User: The target is a bacterial DUF4411 family protein.

Target sequence: MNPTSNYLIDSDVLITAKNRYYAFSICPGFWKSVLDHHSRGHLHSIDRVRQELLKGRRDDDLVQWVGQSVPADFFLPSDGGEVIAAYEKVISWVNRHKQYREEAKAKFASDADGWVVAHGMATGKTVVTLEQSSPKSHTAIKLPDVCHAFSVPCDNTFAMLHRLGVQYHYSR

Starting binder: SRAARKREQLRIILVSALVDFAPAMFRYAYRELRRFYIEELGLSPRAARRAVREYAREARRLRRERAR

Backbone model:
């Protein structure tokens, strides 16, 4: 299996899929293909992303899918020594980075992004996000920019689907 | 355990913020760790403050070592 075919998806990928690109009522195939490629070893997320997703309403279809349809091992745990050591490096890098305002640093620490980067560093998986790079920003620490700083490969959802060879077909 | 993983995350953030002098991240981590001790572990507010101070002492030690 090629490392470029081994993906780690963030919360934004699933949230924008539910809300914009691949709503459950319009494209159930997207959600099936995520589980299928996970079963083939190509696709994971992390425990911190699961925690973020489950903050939604209990009757939300994404919340139900996470709780009812997704296997437990889809969400990698963040308790391994390599992942913890990588996370320490990411947080230290953020705290030392003079470009960013202090509030941006606190916001970064409050979400899962640092852990996503840490998992990418420890596992060699390609991080998948729809966040846009903003390397000169003082107020927002963007996931692609952090991945770049740590030489973690980073792609968007559409590049991932293309490389996985996923096709969705219309059916009446 | 989930509780142990949450405490470890907040400890890492708190210690790094003290070592690298990041006041906003420190305030975030302090509030969340204190809240965790009170709400998840049932400590009194006084005991929670003491527990967080223990992590701060470790961070000050690390900062002094780096300054040499």
């Amino acid at each position: 299996m090629n490392p470029t075919s081994n993906y780690l998806i963030d919360s934004d990928v699933l949230i924008t899929a539910k809300n914009r690109y691949y709503a459950f009522s319009i494209c159930p195939g997207f959600w099936k293909s995520v589980l299928d490629h996970h079963s083939r070893g190509h696709l994971h997320s992390i425990d911190r992303v699961r925690q973020e997703l489950l903050k939604g309403r209990r009757d939300d279809d994404l919340v139900q899918w996470v709780g009812q349809s997704v296997p437990a091992d889809f969400f990698l745990p963040s308790d391994g020594g390599e992942v913890i050591a990588a996370y320490e490096k990411v947080i230290s890098w953020v705290n030392r980075h003079k470009q960013y305002r202090e509030e941006a640093k606190a916001k970064f620490a409050s979400d899962a992004d640092g852990w996503v980067v840490a998992h990418g560093m420890a596992t060699g998986k390609t991080v998948v996000t729809l966040e846009q790079s903003s390397p000169k920003s003082h107020t927002a620490i963007k996931l692609p920019d952090v991945c770049h700083a740590f030489s973690v490969p980073c792609d968007n959802t559409f590049a991932m689907l293309h490389r996985l060879g996923v096709q969705y077909h219309y059916s009446r | 355990s989930r509780a142990a993983r949450k405490r470890e995350q907040l400890r890492i953030i708190l210690v790094s913020a003290l070592v690298d002098f990041a006041p906003a991240m420190f305030r975030y981590a302090y509030r969340e760790l204190r809240r965790f001790y009170i709400e998840e572990l049932g400590l009194s507010p006084r005991a929670a403050r003491r527990a967080v101070r223990e992590y701060a002492r470790e961070a000050r030690r690390l900062r002094r070592e780096r300054a040499r």

Advisor: All structures and binding effects here are model predictions, so experiments might show something different.

User: Binder E8 on helix 1 grazes target I84, and M25 on helix 2 nestles against target I91, N95, K105 and A109. Would E8→D with M25→G leave binding unaffected?

Advisor: No, predicted binding drops sharply, and the mutant has no reliable placement. Glycine probably empties a well-filled space, though the edits aren't tested separately.

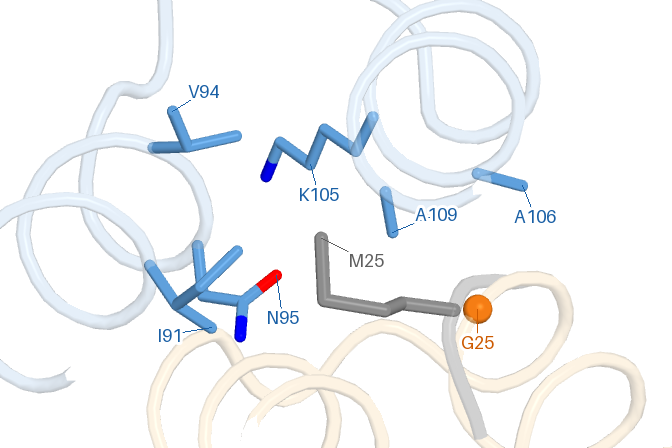
Binder M25→G overlaid on the earlier pose near target I91, N95, K105 and A109, with the old side chain gray, the new orange and target residues blue. Each close-up shows one of several predicted models, with close polar atoms joined by dashes; the description keeps to bonds found in a majority of the models.

User: Binder P23 on helix 2 touches target E102. Is binding gained or reduced with P23→K?

Advisor: Greatly reduced, in the model, with no dependable pose. Lysine could pair with glutamate, but proline's rigidity at the helix start may matter more.

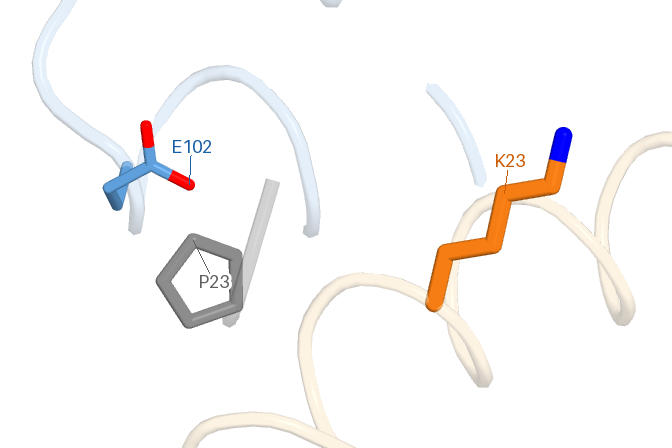
P23→K overlaid on the earlier pose, beside target E102.

User: Binder S16 on helix 1 hydrogen-bonds to target N95. How would you rate S16→T?

Advisor: Beneficial, by prediction, and it becomes the running best. T16 trades that bond for contact with target I91 and S92, plausibly through its added methyl. Binder Q9 gains contacts with target Y87 and the A109 backbone, while binder I13 and M25 lose A109.

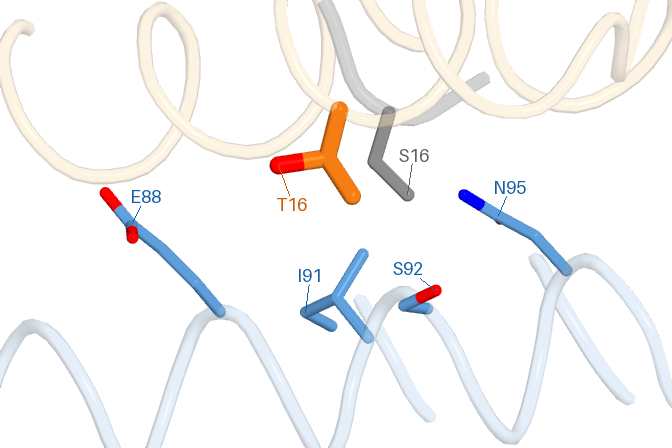
S16→T near target I91, S92 and N95.

User: Binder Q9 on helix 1 also hydrogen-bonds to target W115, and loop residue A22 touches target N95. Is the Q9→F, A22→Q mutant worse than the running best?

Advisor: Yes, it's predicted to be far worse, with its position uncertain. Phenylalanine can't make glutamine's hydrogen bonds, and Q22 may crowd N95. Either could be responsible.

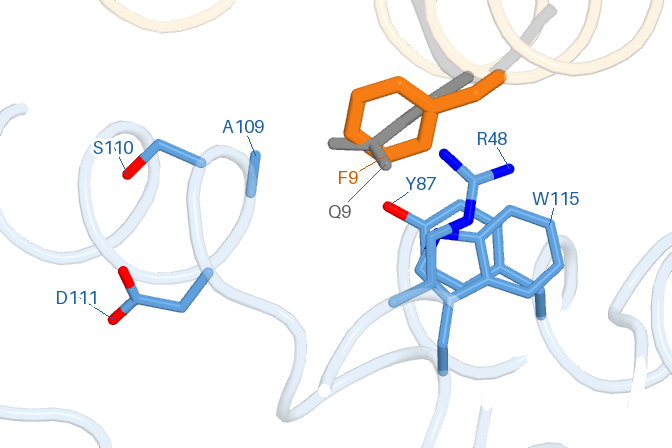
Q9→F near target Y87, A109 and W115.

User: On helix 1, binder R5 contacts target R48 and Q51, while D20 hydrogen-bonds to target S92 and N95 and salt-bridges R96. Where does R5→E with D20→Y stand?

Advisor: Far behind the running best in predicted binding, without a trustworthy pose. Glutamate might suit R48, but tyrosine removes the charge that pairs with R96. Their effects can't be separated.

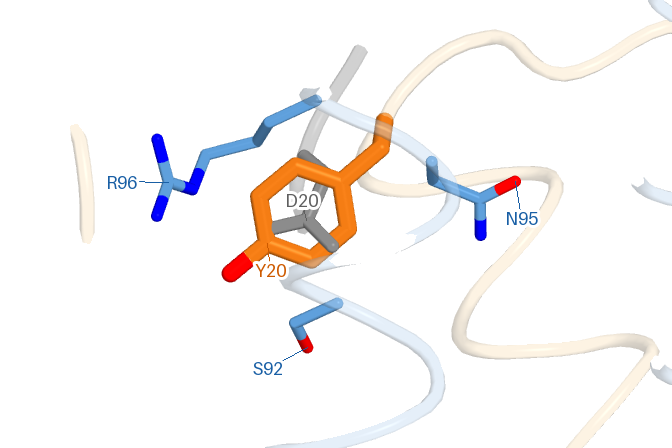
D20→Y near target S92, N95 and R96.

User: Binder R2, early in helix 1, lies against target Q51. Any binding penalty from R2→M?

Advisor: Yes, a large predicted penalty, and no convincing placement. This exposed end may prefer a charged residue, but the modest contact doesn't explain so much.

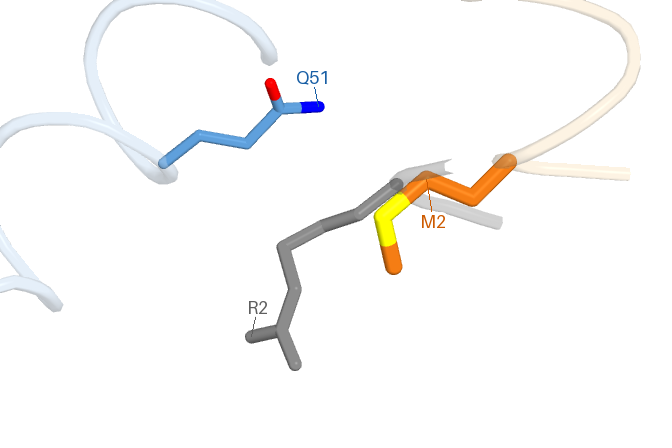
R2→M beside target Q51.

User: Binder I13 on helix 1 rests against target I91. Would I13→L leave binding unchanged?

Advisor: No, binding is expected to drop. L13 keeps I91 and reaches target Y87 and A109, but binder Q9 loses its hydrogen bond to target W115. Leucine's different branching may unsettle that neighbor.

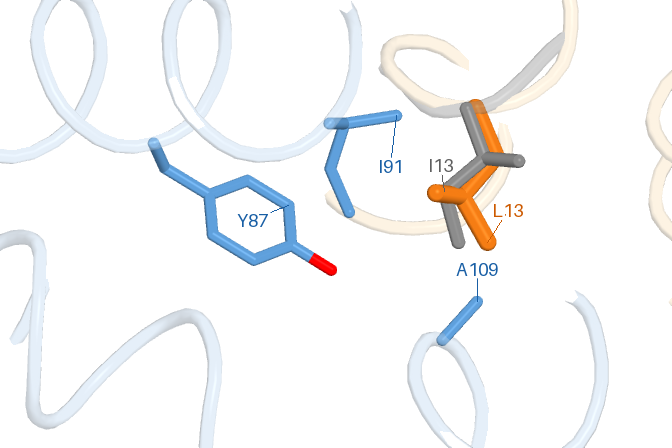
I13→L among target Y87, I91 and A109.

User: Binder A24 on helix 2 sits against target E102. Does A24→T gain or reduce binding?

Advisor: It reduces computed binding severely, leaving the pose unresolved. A branched side chain may be too bulky here.

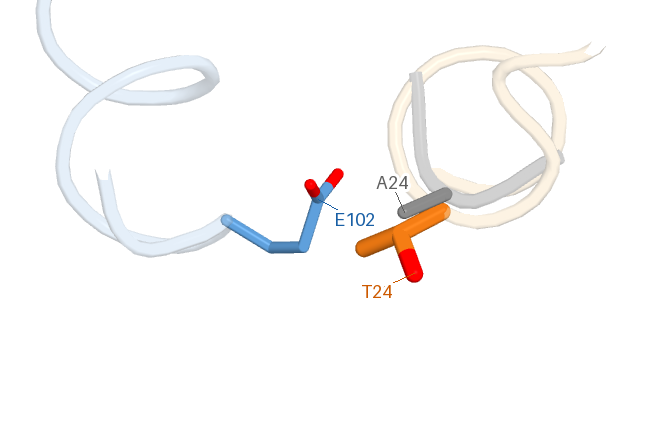
A24→T beside target E102.

User: How do you rate D20→E, at the binder aspartate that engages target S92, N95 and R96?

Advisor: Very harmful, the model suggests, and it can't place the mutant confidently. The charge is preserved, so the extra carbon probably carries the carboxylate past its partners.

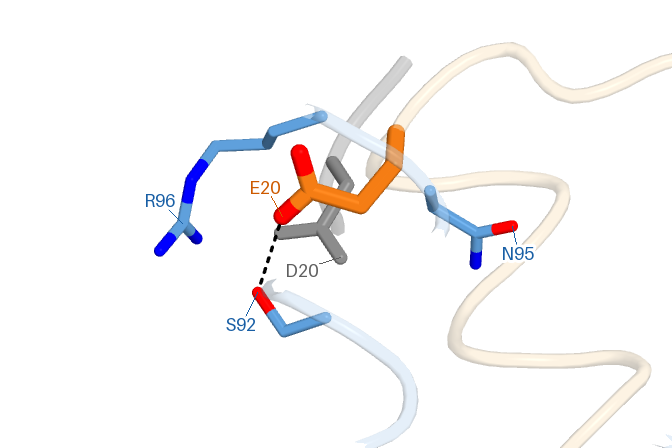
D20→E near target S92, N95 and R96.

User: Binder R5 hydrogen-bonds to target Q51 and makes a backbone hydrogen bond with R48, despite their like charges. Is R5→N worse than the running best?

Advisor: No, their predicted binding is comparable, and R5 stays. N5 hydrogen-bonds to R48 and touches Q51. Relief from repulsion may offset the lost Q51 bond.

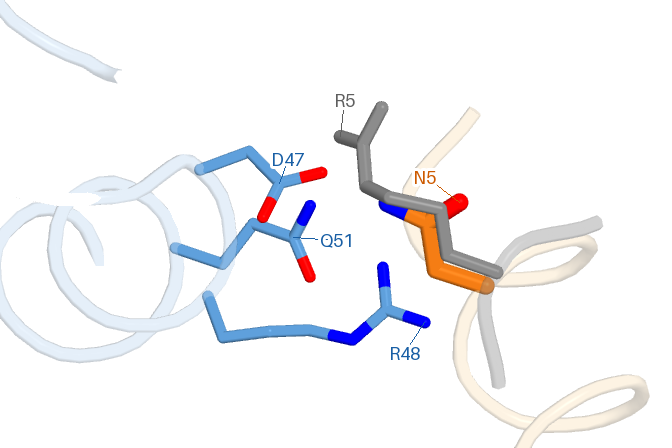
R5→N near target R48 and Q51.

User: Where does R5→T stand, changing that same contact with target R48 and Q51?

Advisor: Far behind, as modelled, with no settled pose. Asparagine is tolerated, so losing the charge is an unlikely explanation. Threonine's branching next to the backbone may suit this helical site poorly.

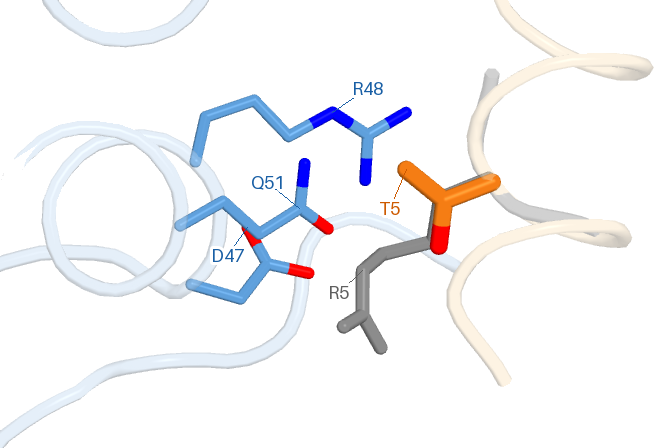
R5→T overlaid on the earlier pose, near target R48 and Q51.

User: Binder Q9 contacts target Y87, A109 and W115, and Y28 on helix 2 touches target A106. Any penalty from Q9→D with Y28→I?

Advisor: Yes, a heavy one is predicted. D9 salt-bridges target R48 and keeps W115, but loses Y87 and the A109 backbone bond. I28 still touches A106. Shortening residue 9 or losing the ring could each outweigh the new bridge.

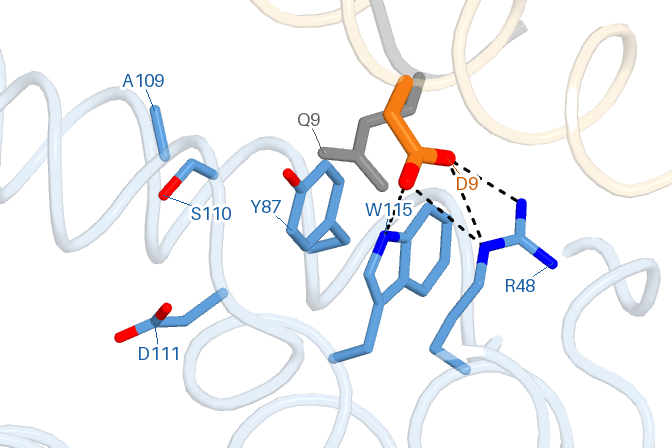
Q9→D near target R48, Y87, A109 and W115.

User: Would A24→G, at the binder alanine facing target E102, leave binding unaffected?

Advisor: No, predicted binding rises, making this the running best. G24 only brushes E102. Given the threonine result, minimal bulk seems to suit this spot.

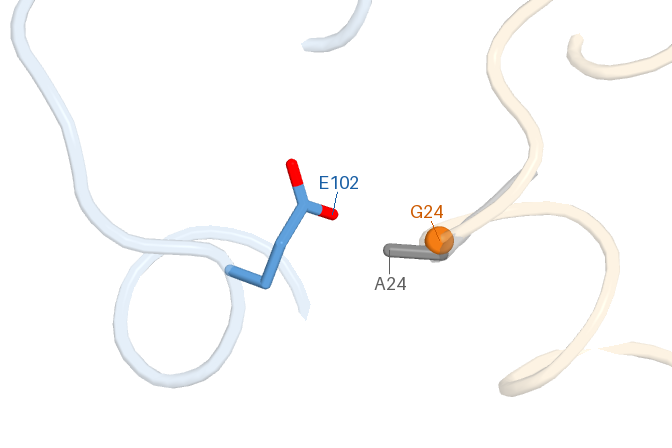
A24→G beside target E102.

User: Binder Q9 hydrogen-bonds to target A109 and W115, and D20 to S92 and N95. Is binding gained or reduced by Q9→R with D20→E?

Advisor: Sharply reduced in the prediction, with no credible pose. D20→E alone already does similar damage, so this says little about arginine.

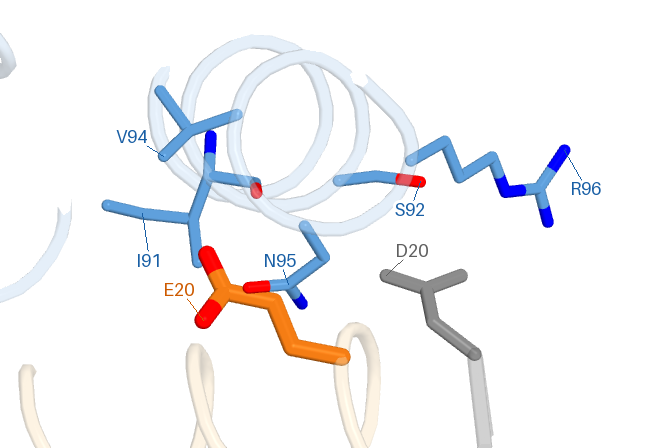
D20→E overlaid on the earlier pose, near target S92, N95 and R96.

User: Binder T16 fits against target I91 and S92. How would you rate T16→V?

Advisor: Strongly harmful, going by the prediction, and the placement becomes uncertain. Valine has nearly the same shape, so the hydroxyl shared by serine and threonine probably matters, although T16 shows no hydrogen bond to the target.

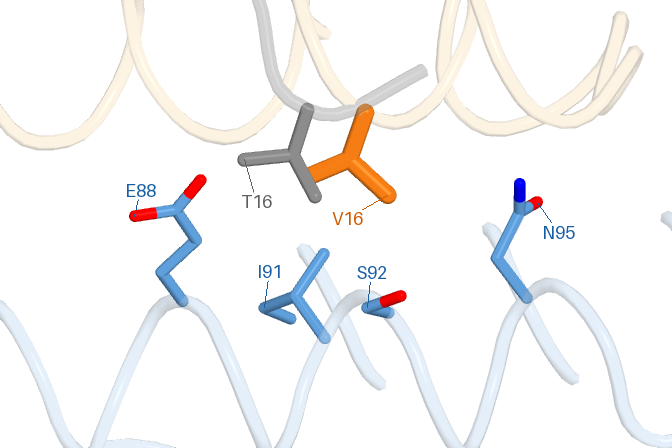
T16→V near target I91, S92 and N95.

User: Binder Y28 leans on target A106. Is Y28→W worse than the running best?

Advisor: Yes, much worse by computation. W28 additionally reaches target A109 and S110, but binder R5 loses its Q51 bond, and binder R66 nears the like-charged target R96. The bigger ring may shift the whole binder.

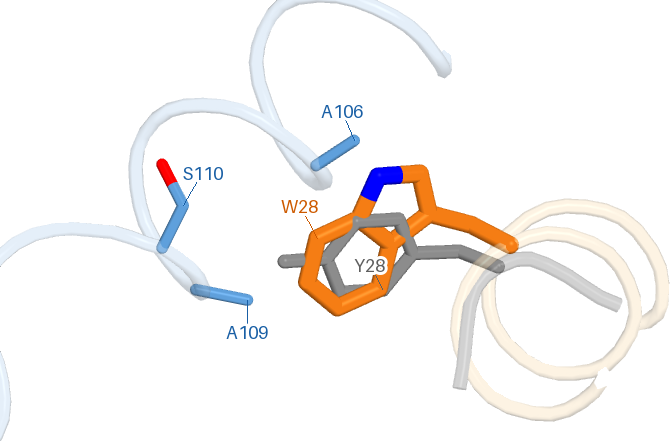
Y28→W near target A106, A109 and S110.

User: Where does Y28→F, at that A106 contact, stand when paired with V52→I, on binder helix 3 with no steady target contact?

Advisor: Ahead in predicted binding, so both edits join the running best. F28 keeps A106, I52 makes no lasting contact, and binder I13 regains target A109. Shedding the hydroxyl may suit the nonpolar alanine, or I52 may firm up the fold. Neither is tested alone.

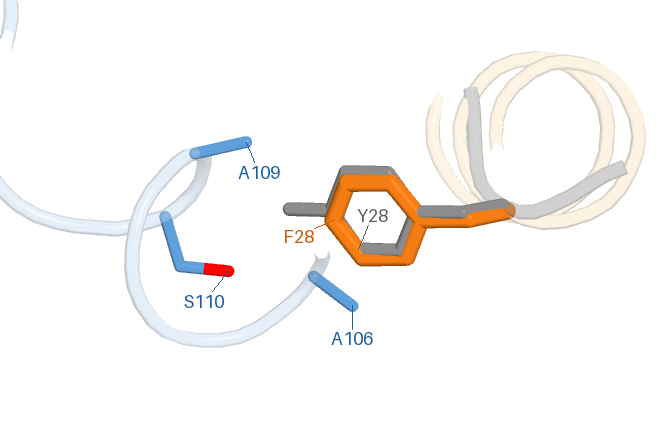
Y28→F near target A106, A109 and S110.

User: Binder F28 now rests on target A106. Any penalty from F28→Q?

Advisor: Yes, a steep predicted penalty, with no reliable pose. A flexible polar side chain probably covers this alanine less well than a ring.

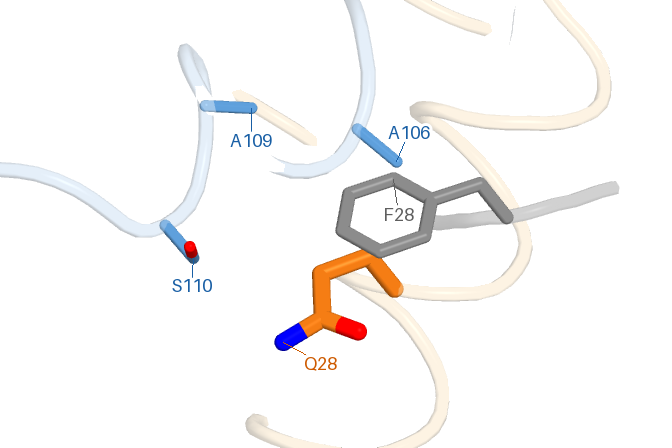
F28→Q near target A106, A109 and S110.

User: Which design is best overall, and what does this target want?

Advisor: The best carries S16→T, A24→G, Y28→F and V52→I. It's predicted to bind far better than the start, with a confidently modelled interface.

Final binder: SRAARKREQLRIILVTALVDFAPGMFRFAYRELRRFYIEELGLSPRAARRAIREYAREARRLRRERAR

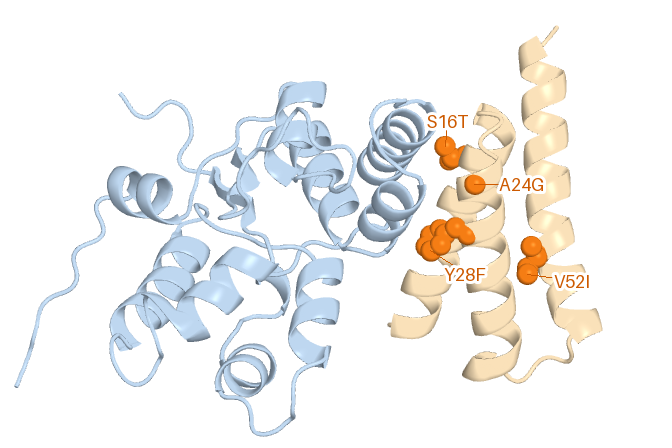
The final complex, with the target pale blue, the binder pale orange and changed side chains as orange spheres.

Along binder helix 1, the predictions favor R2 by target Q51, arginine or asparagine at 5 by R48, and Q9 hydrogen-bonding to A109 and W115. The isoleucines at 12 and 13 cover the target's Y87 and I91 patch, though I12 is never varied. Position 16 prefers threonine against I91 and S92, and position 20 a short aspartate meeting S92, N95 and R96.

On binder helix 2, they favor P23, a tiny residue at 24 near target E102, and a single aromatic ring at 28 against A106. M25, against N95 and K105, looks worth keeping, though it changes only in a paired edit.

The predictions argue against bulk at 24, tryptophan or glutamine at 28, threonine at 5, and even the conservative edits I13→L, T16→V and D20→E. Exact fit appears to count for more than added contacts or matching charges.